The target is a SnoaL-like domain-containing protein from Actinomycetes.

Target sequence: MSNKDVVAGFFAAGEADDVAAAIAHFAEDGVWIAAEGPEPGTTYRKPAMSELLTKLITVRKEYEAKGVKIAYGDLVEAGDKVYLEIVISLDGKVLDRSVDVFTVVDGRIAVKDVYRKA

Starting nanobody (both chains are numbered sequentially): EVQLVESGGGLVQAGGSLRLSCVASGIDFFVALLAWYRQPPGNERDWVATIYFISTNYADSVKGRFTVSRDNAKNTLYLQMNSLEPEDTATYYCWDFLNDIWGQGTLVTVSS

All structures and changes in binding described here are computational predictions, not experimental observations.

## Mutant 1: Y52F

Y52F, in the binder's CDR2, is predicted to stabilize the complex. The tyrosine lies against target Y63, I88 and D96, with no hydrogen bond to them. Phenylalanine keeps these neighbors and adds target L95. A hydroxyl is costly to bury without a partner, so the plain ring probably suits this largely hydrophobic site better. This mutant becomes the best design so far.

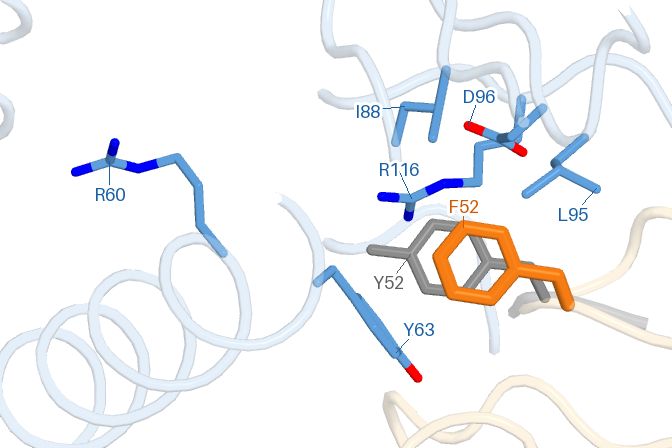
Y52F near target Y63, I88, L95 and D96, with the old side chain in gray, the new one in orange and target residues in blue. Each close-up shows one of several predicted models, with close polar atoms joined by dashes; some don't hold up in repeat predictions, and the text doesn't count them.

## Mutant 2: F30Y and F52Y

With F30Y in CDR1 and the reversal F52Y, predicted affinity is about unchanged. Binder F30 touches target E36, whereas Y30 also hydrogen-bonds to it and reaches target L52. Meanwhile, the restored tyrosine loses target I88 and L95. A gain and a loss may be cancelling, and neither mutation is kept.

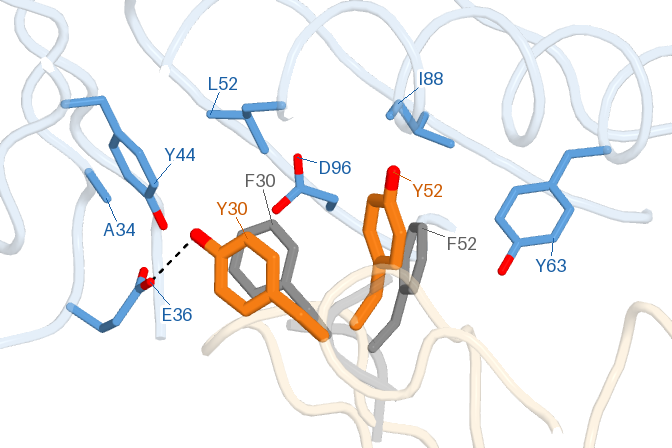
F30Y and F52Y with target E36, L52, Y63, I88 and D96.

## Mutant 3: V31L

V31L, in CDR1, has an essentially neutral predicted effect. Valine rests on V59 of the target helix, and the longer leucine extends to K55 and L56 as well. The backbone hydrogen bond to target Y63 persists. Touching more residues does not guarantee a better design, and valine stays.

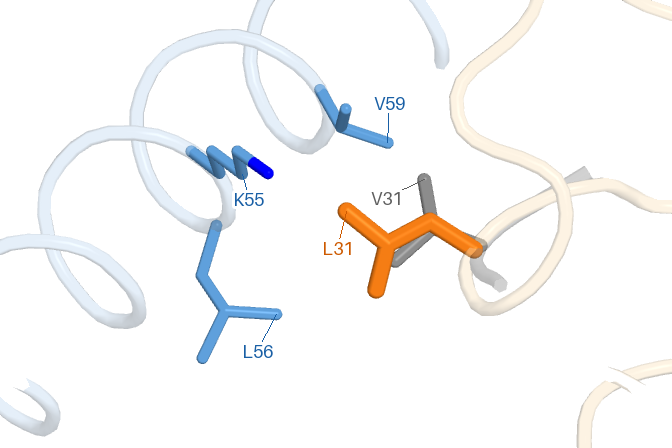
V31L beside target K55, L56 and V59.

## Mutant 4: L33M and L98N

Combining L33M in CDR1 with L98N in CDR3 is predicted to destabilize the complex severely. In the best design so far, binder L33 meets target Y63 and L95, while binder L98 leans on target E62 and Y63. The mutant has no reliable pose to inspect. A more flexible methionine or a polar asparagine could each weaken the hydrophobic cover around Y63.

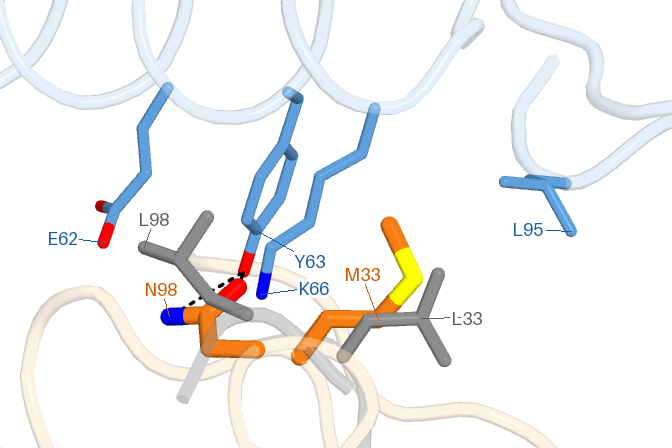
L33M and L98N with target E62, Y63, K66 and L95.

## Mutant 5: F52P and N57Q

Predicted affinity falls sharply with F52P and N57Q, both in CDR2. Binder F52 fills the space beside target Y63, I88, L95 and D96, while binder N57 only grazes target V94. The mutant cannot be placed with confidence. Proline is the likelier cause, since it removes the ring and constrains the backbone, but the mutations are not separated.

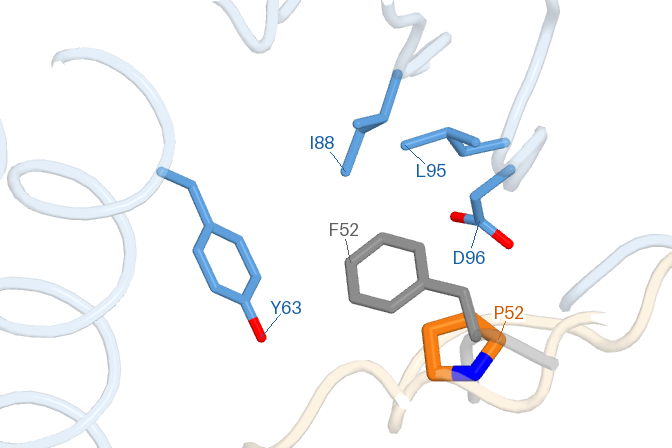
F52P with target Y63, I88, L95 and D96.

## Mutant 6: F30L and F97I

F30L in CDR1 and F97I in CDR3 have a strongly negative predicted effect. Binder F30 contacts target E36, and binder F97 nestles among target Y63, K66, V68 and L90. Again, no trustworthy pose emerges. Both replacements are hydrophobic, which suggests that a branched side chain cannot stand in for a flat ring at one or both sites.

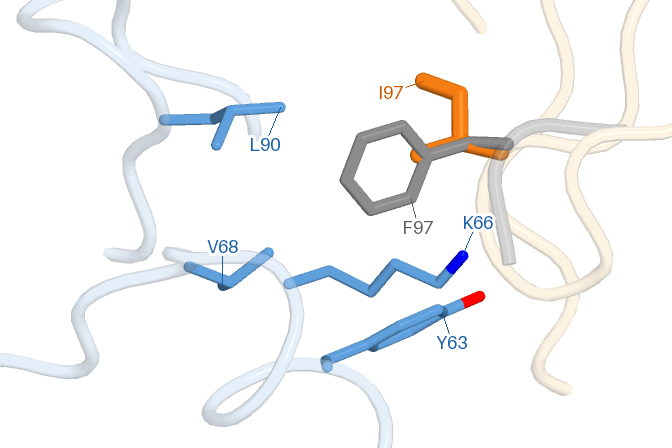
F97I among target Y63, K66, V68 and L90.

## Mutant 7: F30L and F53Y

Pairing F30L with F53Y in CDR2 gives lower predicted affinity. The leucine loses target E36 and only brushes target Y44 and K55. Binder Y53 lies against target R116 as phenylalanine does, with no new hydrogen bond. Since F30L appears here with a milder penalty, F97I probably contributes to the larger loss in mutant 6.

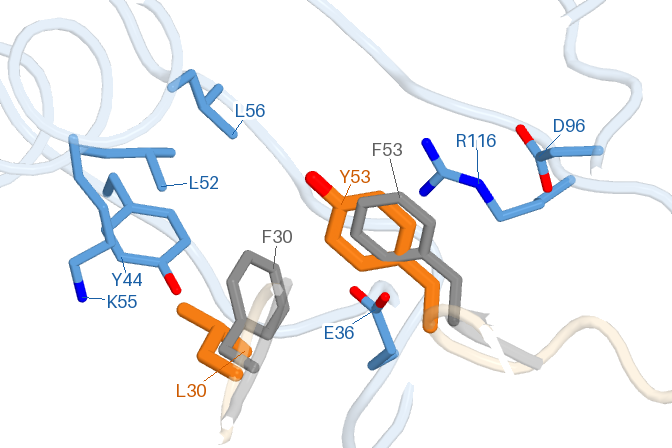
F30L and F53Y with target E36, Y44, K55 and R116.

## Mutant 8: F52V and N57Y

The CDR2 pair F52V and N57Y is predicted to destabilize the complex greatly, and the mutant's pose is uncertain. Valine is probably too short to span target Y63, I88, L95 and D96 as binder F52 does. Whatever tyrosine might add over asparagine's faint contact with target V94, it does not rescue the pair.

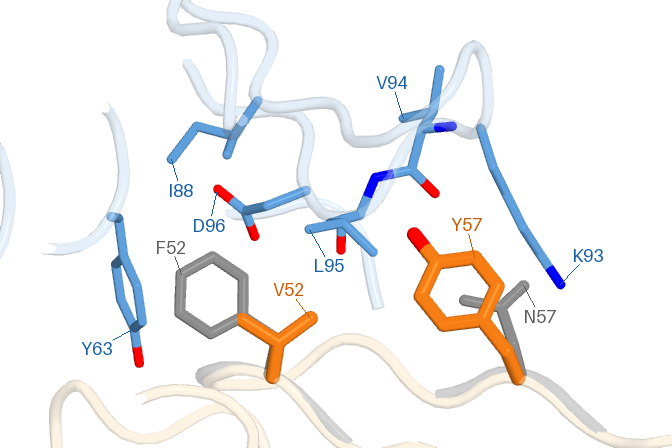
F52V and N57Y, laid onto the earlier design's pose, with target Y63, I88, V94, L95 and D96.

## Mutant 9: A32M and F97W

With A32M in CDR1 and F97W, predicted affinity is far lower. Methionine, like alanine, hardly reaches target Y63. Tryptophan retains phenylalanine's contacts with target Y63, K66, V68 and L90, and binder residues 97 and 98 gain backbone hydrogen bonds to K66. These contacts do not explain the loss, although either larger side chain might strain the binder's loops.

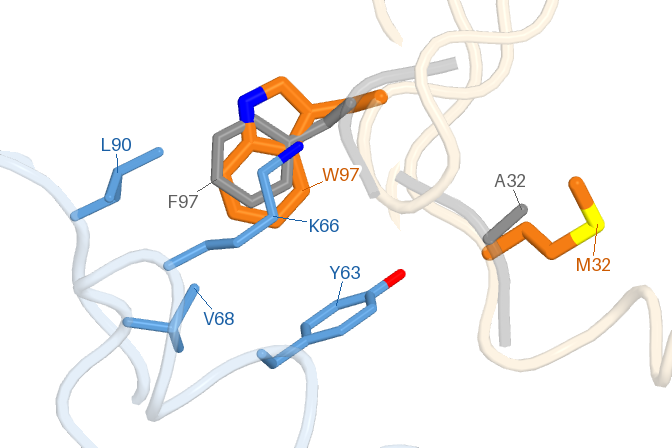
A32M and F97W with target Y63, K66, V68 and L90.

## Mutant 10: D28I and N57F

Predicted affinity rises with D28I in CDR1 and N57F in CDR2. Isoleucine gives up aspartate's salt bridge to target K55, but still touches that lysine and adds target V59. Binder residue 57, previously just skimming target V94, now lays a ring against K93 and L95 of the target strand.

Elsewhere, binder S55 loses hydrogen bonds to target D96 and the K117 backbone, and binder L33 loses target L95. The new nonpolar contacts, which can include the hydrocarbon stems of lysines, seem to outweigh these losses. Both mutations join Y52F in the best design so far.

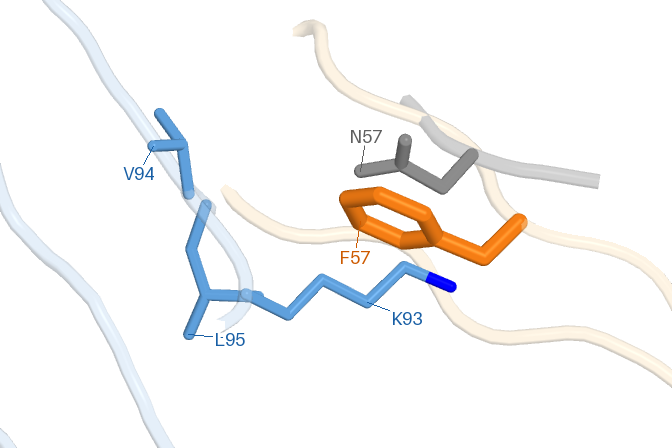
N57F beside target K93, V94 and L95.

## Mutant 11: F53V and F97Y

The predicted effect of F53V with F97Y is strongly negative. Binder F53 now contacts target D96 and R116, and valine keeps only R116. Binder Y97 hydrogen-bonds to the backbone of target K66 but loses target V68. Either loss of packing may matter, and the new bond does not make up the difference.

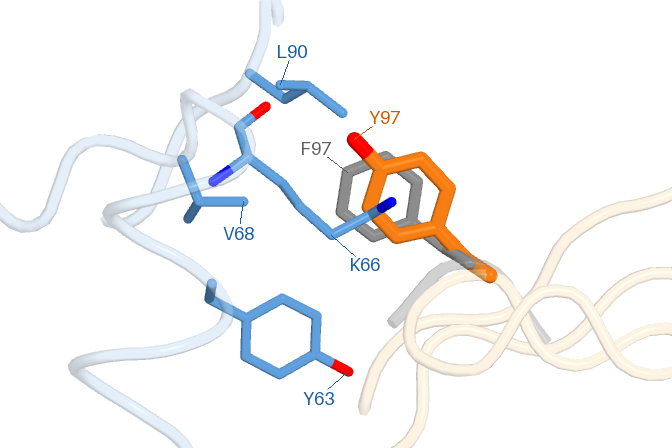
F97Y with target Y63, K66, V68 and L90.

## Mutant 12: F53D and F57E

F53D and F57E make predicted affinity fall steeply. Replacing the ring, binder D53 forms a salt bridge with target R116, but also brings its negative charge close to target D96. Binder E57 keeps target K93 and loses L95, and binder L33 no longer rests against target Y63. Repulsion and lost hydrophobic surface are plausible causes: a charge must suit all its neighbors.

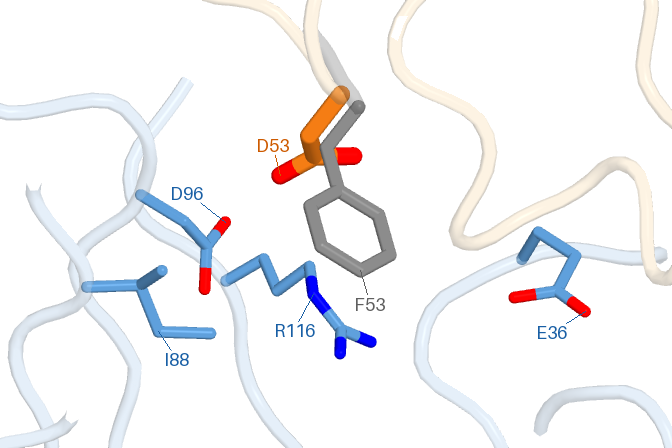
F53D with target E36, I88, D96 and R116.

## Mutant 13: F52Y

F52Y, this time alone, is predicted to destabilize the complex. In the best design so far, binder F52 touches target I88, L95 and D96. Tyrosine keeps these and adds target Y63, while binder L33 loses its packing against Y63. The hydroxyl again finds no hydrogen bond to the target, supporting the reading of mutant 1.

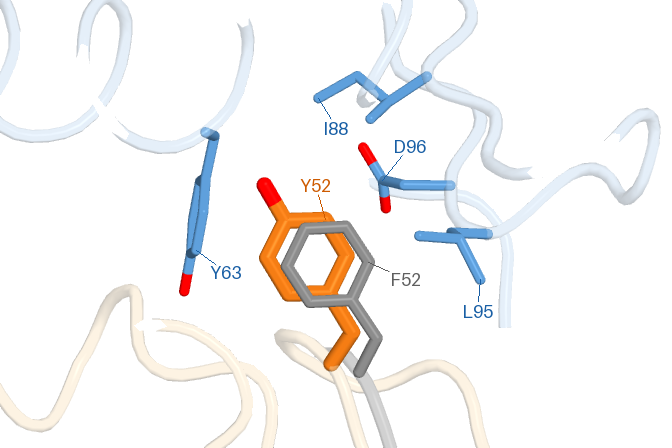
F52Y with target Y63, I88, L95 and D96.

## Mutant 14: F53V and F57L

Predicted affinity is much lower with F53V and F57L. Valine again holds target R116 but loses D96. Leucine barely reaches target V94 and L95, where phenylalanine lies against K93 and L95. Binder S55 regains its hydrogen bond to the target K117 backbone, but that appears a poor exchange for the broad faces of the rings.

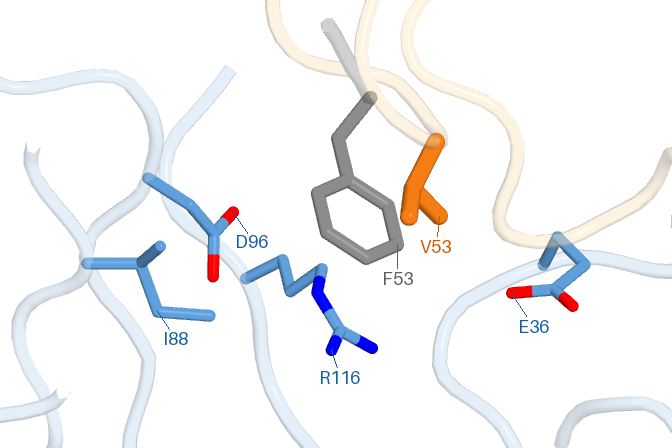
F53V with target E36, I88, D96 and R116.

## Mutant 15: V31W

V31W has a negative predicted effect. Tryptophan spreads from valine's contact with target V59 across L52, K55 and L56, and the backbone hydrogen bond to target Y63 remains. Next door, binder F30 exchanges target L52 for E36. The bulky ring may crowd its neighbor out of a hydrophobic contact.

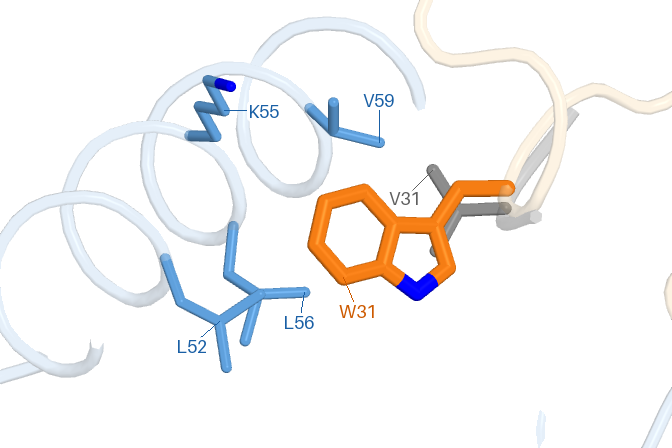
V31W against target L52, K55, L56 and V59.

## Mutant 16: I28Y and F97Q

Together, I28Y and F97Q are predicted to destabilize the complex markedly. Binder Y28 preserves isoleucine's contacts with target K55 and V59. Glutamine, however, loses target Y63, K66 and V68 and scarcely meets L90. Binder L33 also loses its packing and hydrogen bond with target Y63, and binder F30 leaves target L52. This pattern points toward F97Q, without isolating it.

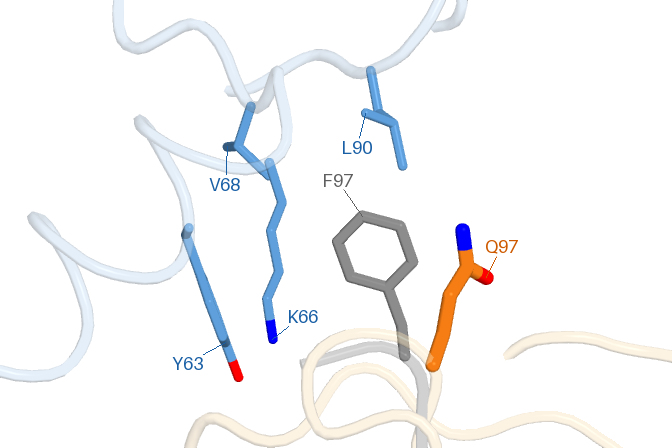
F97Q with target Y63, K66, V68 and L90.

## Mutant 17: V31L and I54S

With V31L and the CDR2 mutation I54S, predicted affinity is higher. Leucine again adds target K55 and L56 to valine's contact with V59. Binder I54 touches K117 and A118 at the target's C-terminus, whereas the small, polar serine sits against target R116.

V31L alone is neutral in mutant 3, so serine may be helping at this charged edge. The background has since changed, however, and the credit belongs to the pair. Both mutations enter the best design so far.

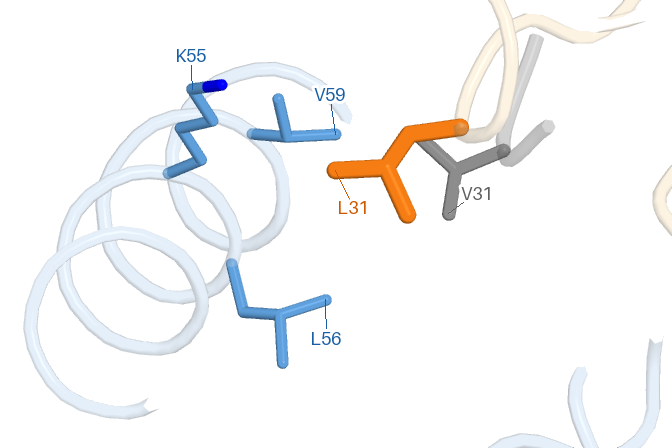
V31L with target K55, L56 and V59.

## Mutant 18: F57N

Predicted affinity falls with the reversal F57N. Phenylalanine covers target K93 and L95, while asparagine makes no lasting contact with the target. This single mutation shows that the ring contributes to predicted binding, so it probably supplies at least part of the gain in mutant 10. F57 stays.

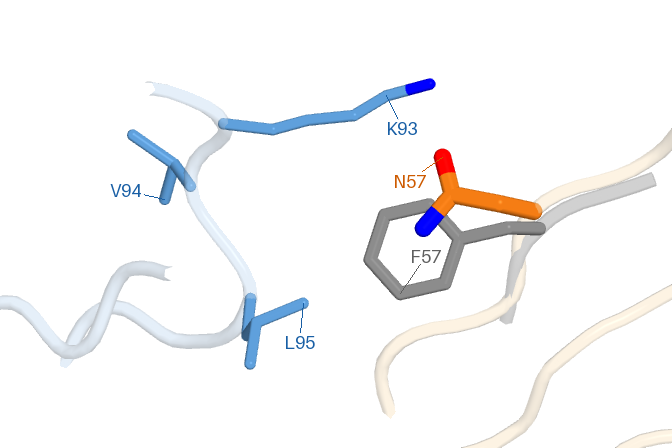
F57N beside target K93, V94 and L95.

## The final design and what the target favors

The best design overall is mutant 17, carrying D28I, V31L, Y52F, I54S and N57F. Its modelled interface is confident, and its predicted affinity is far higher than that of the starting nanobody.

Final sequence: EVQLVESGGGLVQAGGSLRLSCVASGIIFFLALLAWYRQPPGNERDWVATIFFSSTFYADSVKGRFTVSRDNAKNTLYLQMNSLEPEDTATYYCWDFLNDIWGQGTLVTVSS

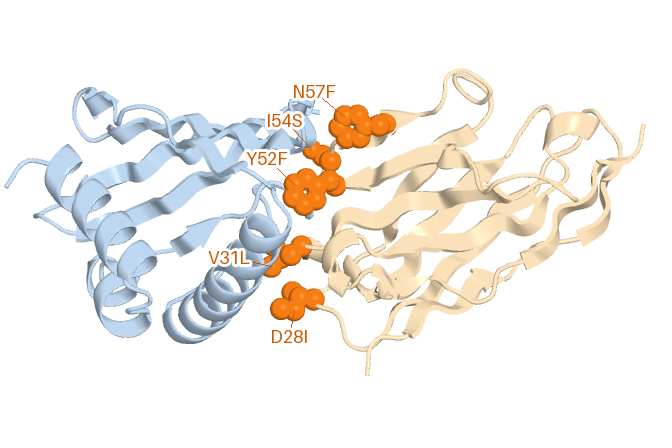
The whole final complex, with the target in pale blue, the binder in pale orange and the side chains that differ from the start as orange spheres.

The predictions favor a largely hydrophobic surface built around target Y63. Binder L31 and L33 make backbone hydrogen bonds to it, while L33, F52, F97 and L98 surround it with nonpolar side chains. Phenylalanine is preferred over tyrosine at binder position 52, facing target I88, L95 and D96, and over asparagine at 57, facing target K93 and L95.

Phenylalanine also looks safest at binder position 97, among target K66, V68 and L90, and at 53, against target D96 and R116. Every replacement at these sites lowers predicted affinity, though always alongside another mutation.

Along the target helix, the predictions favor moderate hydrophobic bulk at binder position 31, where valine or leucine serves better than tryptophan. The final design also has isoleucine at 28, a ring at 30 and a small serine at 54, although none is tested alone.

The predictions argue against shrinking the interface rings, burying an unpartnered hydroxyl, or placing an acid beside target D96. They also caution against giving up well-fitted hydrophobic packing for a new hydrogen bond or salt bridge.